Mutating a nanobody against mycoredoxin

The starting design is a 119-residue nanobody (VHH) that sits against helices of mycoredoxin and the loops beside them, using all three CDRs and part of its framework.

Target sequence: MAEATKLYGTSWCPHTSRSRSILDRQKVPYTWFDIERDPSACAFVERTNRGNRSVPTIVFPDGSILVEPADFDLIQKCQEVNK

Starting design: EVQLVESGGGVVQPGGSLRLSCAASGSISDVINMAWYRQAPGKQRELVALIFSDGVTNSADSVKGRFTISRVNAKDTVYLQMNSLRPEDTALYYCYMLQWRPSRRVDYWGQGTLVTVSS

This is the structural model for those sequences.
Amino acid sequence: MAEATKLYGTSWCPHTSRSRSILDRQKVPYTWFDIERDPSACAFVERTNRGNRSVPTIVFPDGSILVEPADFDLIQKCQEVNK
Amino acid sequence: EVQLVESGGGVVQPGGSLRLSCAASGSISDVINMAWYRQAPGKQRELVALIFSDGVTNSADSVKGRFTISRVNAKDTVYLQMNSLRPEDTALYYCYMLQWRPSRRVDYWGQGTLVTVSS
């Protein structure tokens, strides 16, 4: 079974909000992780980003990760997901 | 099944303009977006411009201000207006459609239309 896309971020981050909107528009199913409310999610983000709480951090089913992606780069990646 | 047919490609001098058209036919429902991709010789296929079903558009930085994607009457035809063309825009241009199906997304590709920018 394919794993869902995981989106890590904070509810107040504009960049996180834009990324969620992109996933919604492209009908990419994802699981939301609020790193301010989920210590394990925060630890994952920090481990992935050399100790930084870089958000959004987005993990795709193929294991690839985008961190703070430009909108167009995220759109391009999302074109390939869950087909 | 969806079929995508591109037209409008050709040879044009630098600084010129072309308008590509893509007509979609077949089982057209639950469209997520339509897009134009291009592939230059020896390079990977790249997304050029995209239009979502709600009309929102996005385009690559390399073509912003020069290329405009549009749709006629929220229907199954999209255009790519290409202005101020440069030699690096030379490529095979593909129409693309992404549809929602329960639990997955399905895409369709056209055969491509060649754009050559040279003096």

The structures, and whether each change helps or harms binding, are computational predictions that no measurement has confirmed. Numbering is sequential along each chain and follows no antibody scheme.

In CDR1, Ile32 rests on target Gln26 and Lys27, and Asn33 hydrogen-bonds to target Gln79. In CDR2, Leu50 and Phe52 meet at target Ile75, while Asp54 and Val56 engage target Arg25. Framework residues Leu47 and Ala60 cover target Phe72. From CDR3, Arg105 hydrogen-bonds to the target backbone, and Tyr96 and Asp107 hold target Lys83. This design is the first running best.

1. The first step makes L50F, F52Y and S59N. Leu50 lies against target Ile75 and Gln79, Phe52 against target Arg25, Gln26 and Ile75, and Ser59 grazes target Phe72. The variant ranks far worse than the start and cannot be placed reliably on the target. Enlarging two neighbouring side chains may crowd the surface around target Ile75.

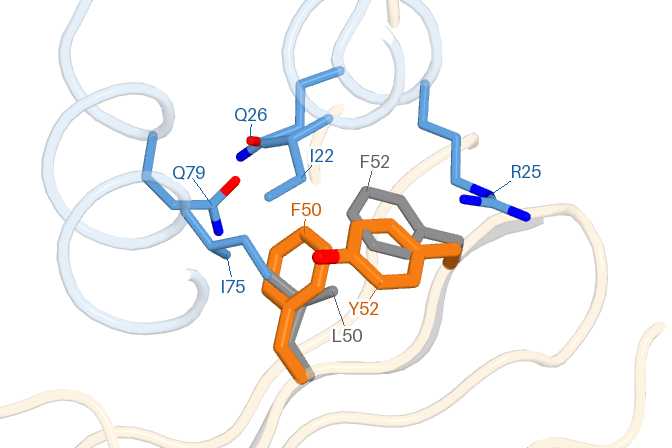
L50F and F52Y are overlaid on the earlier pose near target Arg25, Gln26, Ile75 and Gln79, with old side chains gray, new ones orange and target residues blue. Throughout, dashed lines are the polar contacts of just the one model drawn; the discussion ignores those that don't recur across predictions.

2. Next come L50A, D54E and L98D. Leu50 covers target Ile75 and Gln79, Asp54 forms a salt bridge with target Arg25, and Leu98 just reaches target Gln79 and Lys83. Predicted affinity decreases sharply, and the binding mode becomes uncertain. Both leucine replacements remove nonpolar surface, a plausible cost, though the longer acid at position 54 could also misalign the salt bridge.

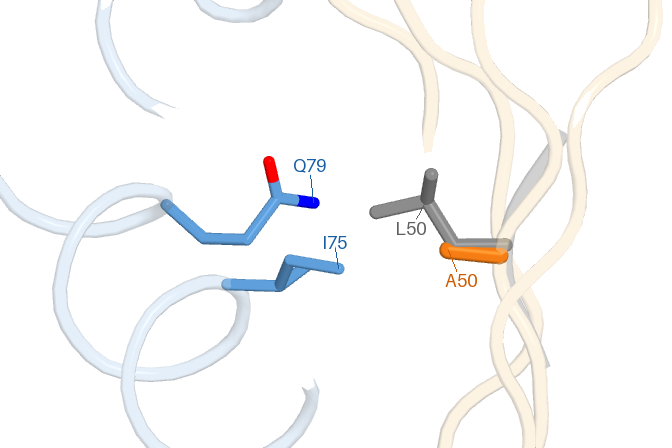
L50A is overlaid on the earlier pose beside target Ile75 and Gln79.

3. S59L and Y96R replace a serine at the edge of target Phe72 and the tyrosine that hydrogen-bonds to target Lys83. The design scores far below the running best, with no dependable pose. Arginine would put a positive charge beside that lysine, so repulsion is a reasonable guess.

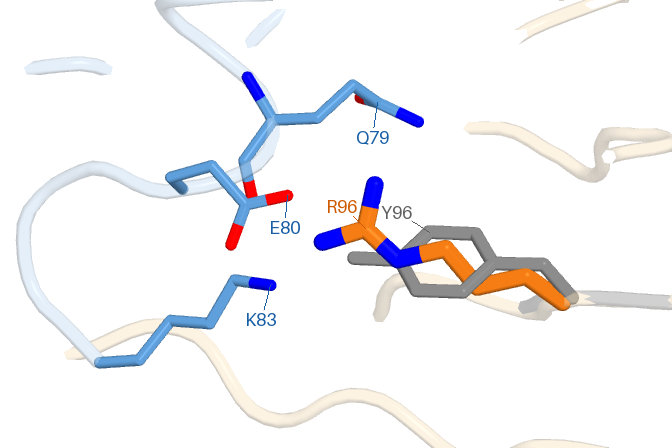
Y96R is superposed on the earlier pose near target Gln79, Glu80 and Lys83.

4. This step combines S59K, W100V and R105P. Ser59 and Trp100 only brush target Phe72 and Lys27, respectively, whereas Arg105 lies along that lysine and hydrogen-bonds to the backbone of target Gln26, Cys78 and Val81. The predicted effect is strongly negative, and the interface is unresolved. Proline can donate none of those bonds and restricts the loop's shape, making it the leading suspect.

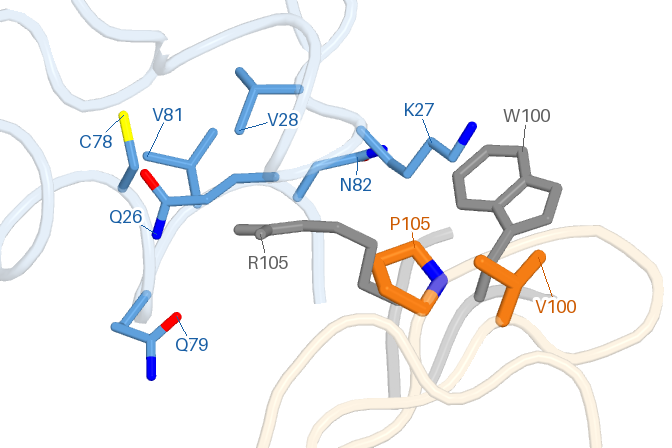
R105P and W100V appear on the earlier pose with target Gln26, Lys27, Cys78 and Val81.

5. I32S and L98F alter the isoleucine resting on target Gln26 and Lys27 and the leucine skimming target Gln79 and Lys83. The result is expected to be a much weaker binder, and it has no trustworthy placement. Serine may give up useful packing, or the phenylalanine ring may be too bulky for its site.

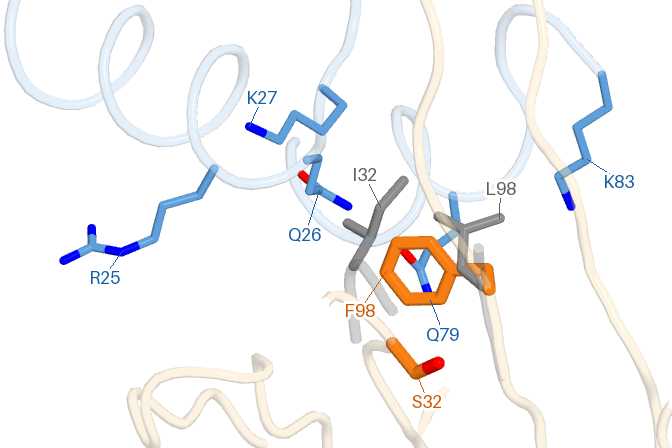
I32S and L98F are laid over the earlier pose near target Gln26, Lys27, Gln79 and Lys83.

6. Y96Q, W100Y and R104G all fall in CDR3. Tyr96 hydrogen-bonds to target Lys83, Trp100 brushes target Lys27, and Arg104 grazes target Lys83. The variant ranks better and becomes the running best, carrying all three mutations forward. Gln96 now hydrogen-bonds to target Gln79 and Tyr100 settles against target Lys27, while Gly104 makes no lasting contact and binder Asn58 loses its packing with target Phe72. The gain may come from the new contacts or from removing a positive charge near target Lys83, but the step cannot separate them.

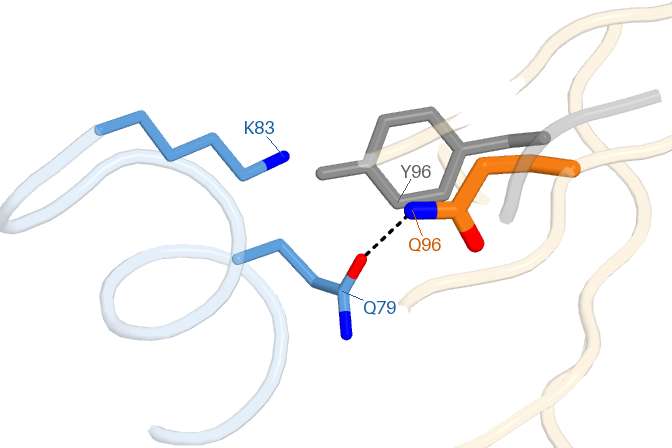
Y96Q is shown with target Gln79 and Lys83.

7. V56D and R105I change the valine lying against target Arg25 and the arginine bonded to the target backbone. Predicted affinity decreases greatly from the new running best, and no reliable pose emerges. An acid near target Arg25 looks chemically reasonable, so suspicion falls more on isoleucine, whose side chain cannot form hydrogen bonds.

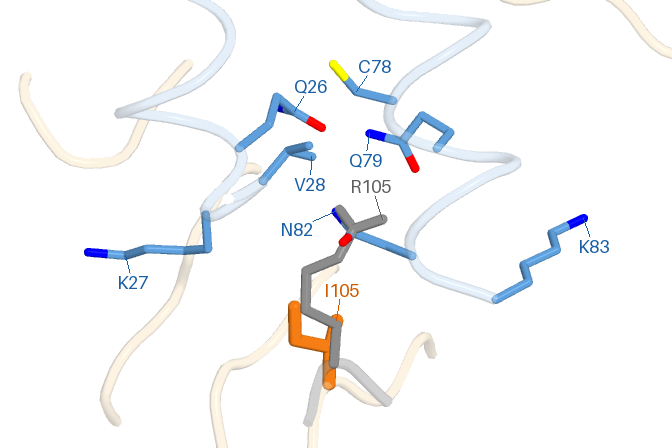
R105I is shown among target Gln26, Lys27, Cys78 and Lys83.

8. F52M is paired with S59E. Phe52 contacts target Arg25, Gln26 and Ile75, while Ser59 hardly meets target Phe72. The pair ranks far worse, leaving the nanobody's position uncertain. Methionine is hydrophobic but flexible, and may be a poor substitute for a flat ring, although the added charge at position 59 could also contribute.

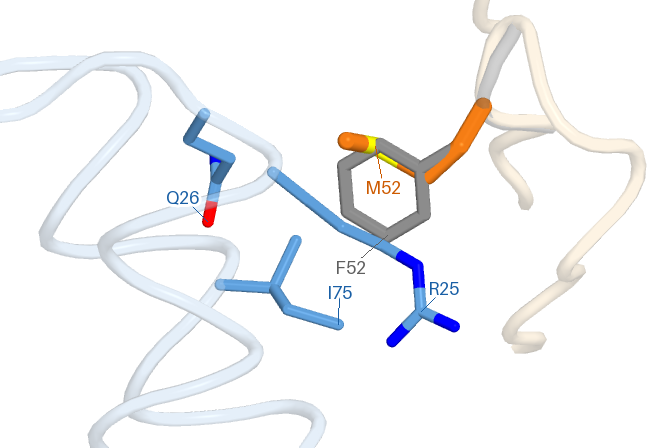
F52M is overlaid on the earlier pose against target Arg25, Gln26 and Ile75.

9. N33G and S59A shorten the asparagine bonded to target Gln79 and the serine near target Phe72. The predicted effect is large and negative, with no well-defined complex. Glycine removes the hydrogen-bonding amide and may loosen CDR1, which seems a likelier cause than the loss of a peripheral hydroxyl.

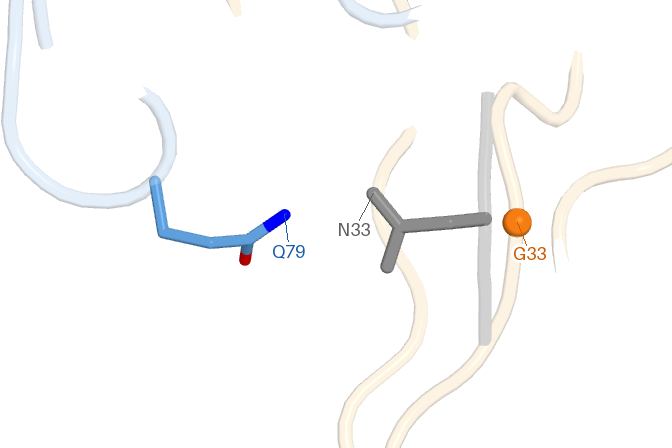
N33G is superposed on the earlier pose beside target Gln79.

10. With F52K and L98S, the step replaces the ring on target Arg25, Gln26 and Ile75 and a leucine lightly touching target Gln79 and Lys83. This design scores far below the running best and lacks a credible pose. Lysine would bring a like charge toward target Arg25 while giving up aromatic packing, and serine would remove more nonpolar surface.

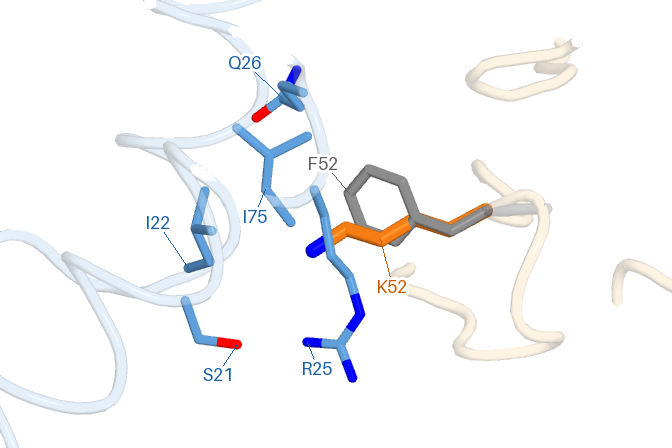
F52K appears on the earlier pose near target Arg25, Gln26 and Ile75.

11. L50R and F52Q act together in CDR2. In the running best, Leu50 leans on target Gln79, and Phe52 on target Arg25, Gln26 and Ile75. A much weaker binder is expected, and its contacts cannot be assigned. Two polar side chains probably make a poor cover for the hydrophobic surface around target Ile75.

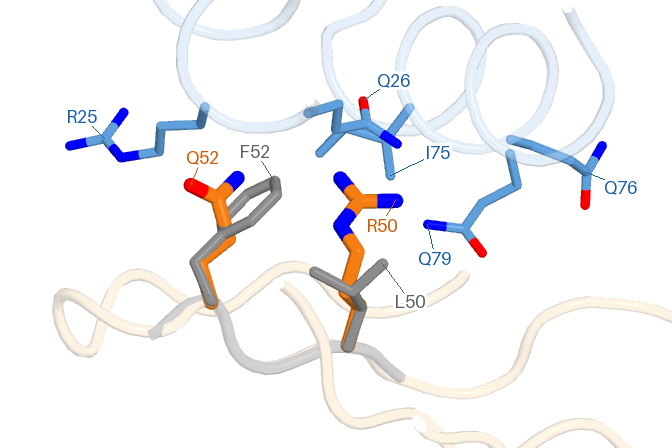
L50R and F52Q are laid over the earlier pose with target Arg25, Gln26, Ile75 and Gln79.

12. F52Y and D54V add a hydroxyl to the ring lying on target Arg25, Gln26 and Ile75 and replace the aspartate paired with that arginine. The variant ranks far worse, without a settled orientation. Valine cannot keep the salt bridge, which may explain the drop, but tyrosine also featured in step 1 and may itself fit poorly.

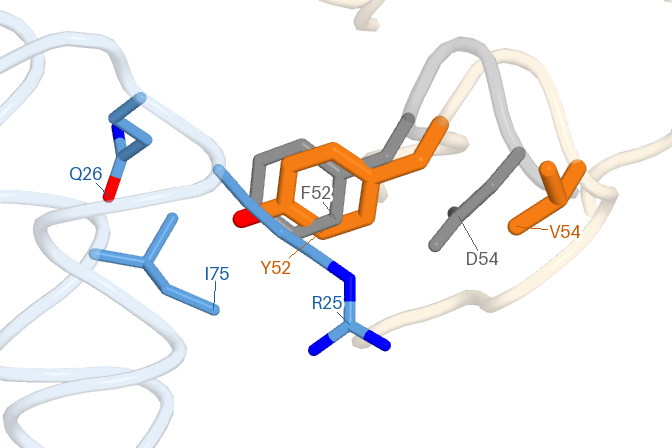
F52Y and D54V are overlaid on the earlier pose by target Arg25, Gln26 and Ile75.

13. Here F52W and R105I accompany the reversion Q96Y. Phe52 sits on target Arg25, Gln26 and Ile75, Gln96 bonds to target Gln79, and Arg105 bonds to the target backbone. Predicted affinity decreases steeply, and the geometry is unreliable. The hydrogen bonds of both CDR3 residues are presumably lost, so the step says little about tryptophan on its own.

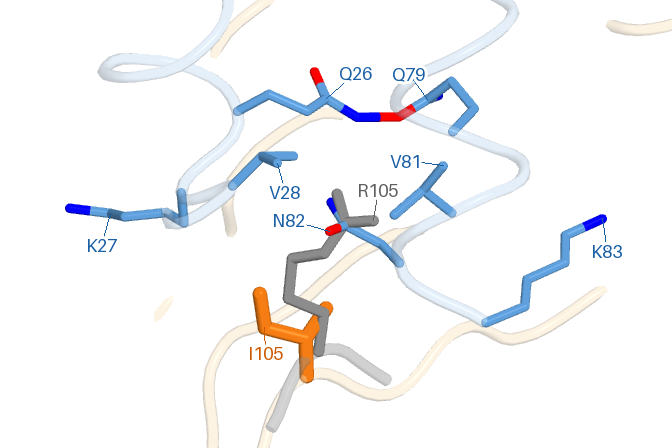
R105I is drawn with target Gln26, Lys27, Val81 and Lys83.

14. L50T and R105M replace the leucine against target Gln79 and the arginine that reaches past target Lys27 to the backbone. The predicted effect is strongly negative, with no clear binding mode. Methionine keeps much of arginine's length but lacks its hydrogen-bond donors, suggesting that reach is not enough, though the shorter threonine may cost packing too.

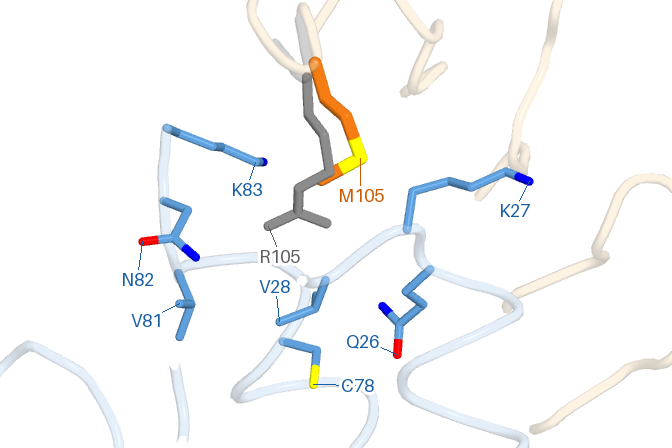
R105M is superposed on the earlier pose among target Gln26, Lys27, Cys78 and Val81.

15. The mutations are I32E, N33S and L50R. Ile32 contacts target Gln26 and Lys27, while Asn33 bonds to target Gln79 and Leu50 rests against it. The variant scores far below the running best and cannot be positioned with confidence. Any attraction between glutamate and target Lys27 seems outweighed, perhaps because serine is too short to reach target Gln79 or arginine is hard to bury.

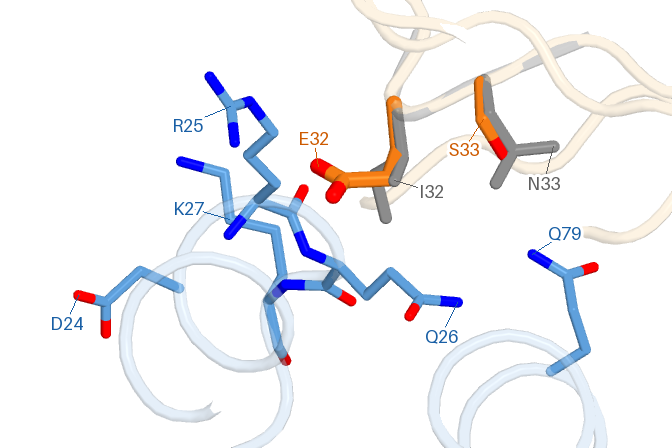
I32E and N33S appear on the earlier pose near target Gln26, Lys27 and Gln79.

16. V56E and S59V change the valine against target Arg25 and the serine grazing target Phe72. Predicted affinity increases, and both mutations pass into the running best. Glu56 still lies against target Arg25 and now forms salt bridges with it and target Arg18, despite the like charge of target Asp71 nearby. Val59 remains marginal to the interface. Elsewhere, binder Asn33 gains a hydrogen bond to target Gln26, and binder Leu98 closes onto target Lys83. The salt bridges are the likeliest explanation, although no variant isolates V56E.

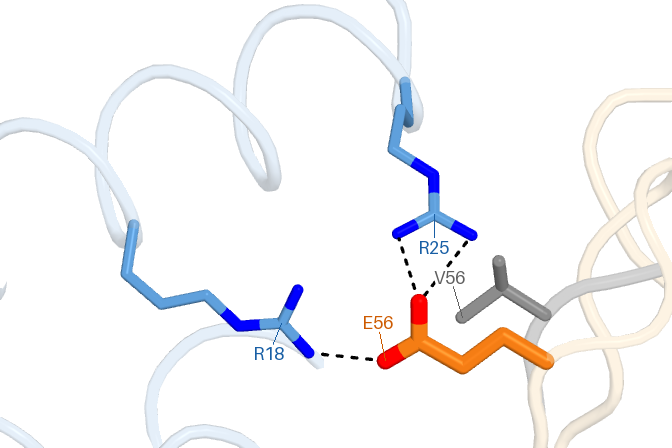
V56E is shown with target Arg18 and Arg25.

17. N58K and R105D come next. Asn58 rests on target Ile75, and Arg105 keeps its backbone bonds while lying against target Lys27 and Lys83. The design ranks far worse, and its interface is undefined. Even with those lysines nearby, aspartate is probably unsuitable because it is short and cannot donate hydrogen bonds to backbone carbonyls. A charge beside target Ile75 may add to the cost.

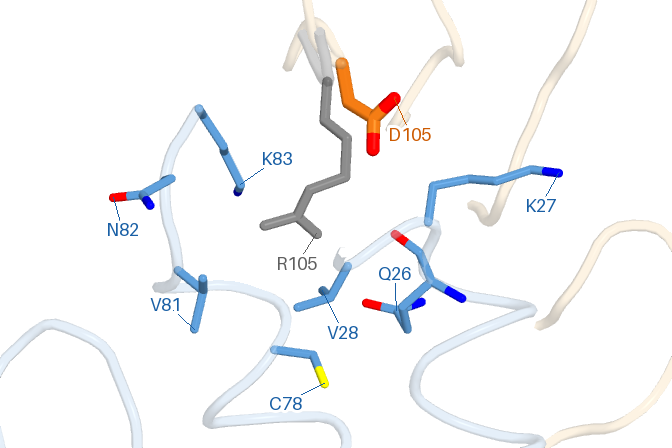
R105D is laid over the earlier pose near target Gln26, Lys27, Cys78, Val81 and Lys83.

18. This step makes L50I, L98T and R105L. Leu50 touches target Ile75 and Gln79, Leu98 touches target Lys83, and Arg105 bonds to the backbone of target Gln26, Cys78 and Val81. The variant is expected to be a far weaker binder, with no dependable placement. Loss of the arginine's bonds again offers a reason, though branching close to the backbone at positions 50 and 98 may also disturb packing.

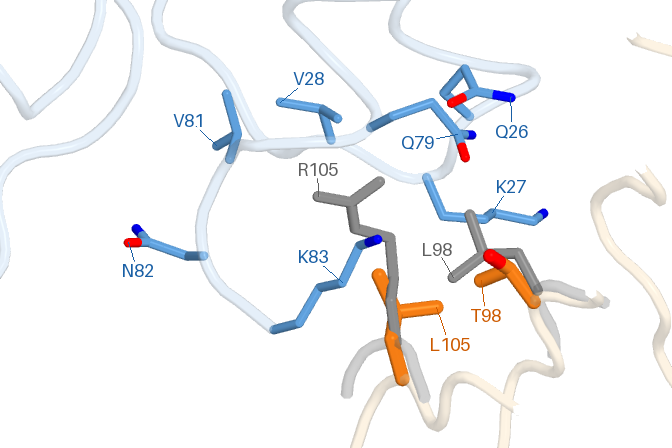
R105L and L98T are overlaid on the earlier pose with target Gln26, Lys27, Gln79, Val81 and Lys83.

The overall best is the design from step 16, carrying V56E, S59V, Y96Q, W100Y and R104G. It ranks far better than the start, and its confidently predicted interface also includes a hydrogen bond from framework Tyr37 to target Gln79.

Final design: EVQLVESGGGVVQPGGSLRLSCAASGSISDVINMAWYRQAPGKQRELVALIFSDGETNVADSVKGRFTISRVNAKDTVYLQMNSLRPEDTALYYCQMLQYRPSGRVDYWGQGTLVTVSS

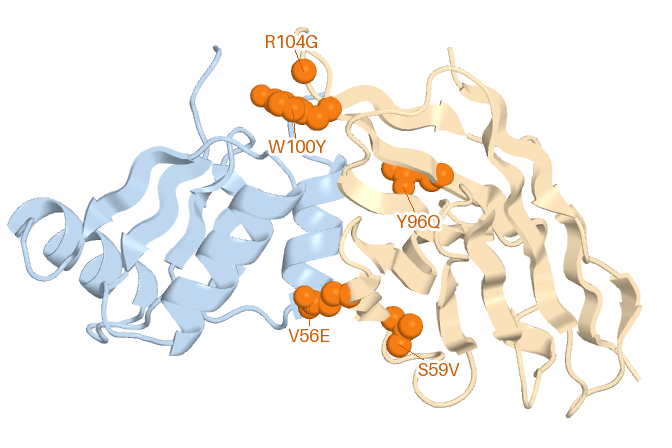
The final complex shows the target in pale blue and the binder in pale orange, with side chains that differ from the start as orange spheres.

Against mycoredoxin, the predictions favor a hydrophobic centre ringed by well-matched polar groups. Since mutations always come in combination, each positional preference is an inference. At the centre, the binder appears to need leucine at 50 and phenylalanine at 52 over target Ile75, with Leu47 and Ala60 covering target Phe72. Arginine is favored at binder position 105, where its long side chain can donate hydrogen bonds to separate stretches of target backbone.

Around that centre, the predictions favor acids facing the target's basic residues: Asp54 for Arg25, Glu56 for Arg18 and Arg25, and Asp107 for Lys83. The amides of binder Asn33 and Gln96 suit target Gln79, while binder Ile32 and Tyr100 supply packing for target Lys27, as Leu98 does for target Lys83. Binder positions 59 and 104 contribute little direct contact and accept valine and glycine. The changes to avoid are replacing Arg105, resizing or adding polarity at 50 and 52, stripping the contacts at 32, 33 and 54, and bringing new positive charge toward the target's arginines and lysines.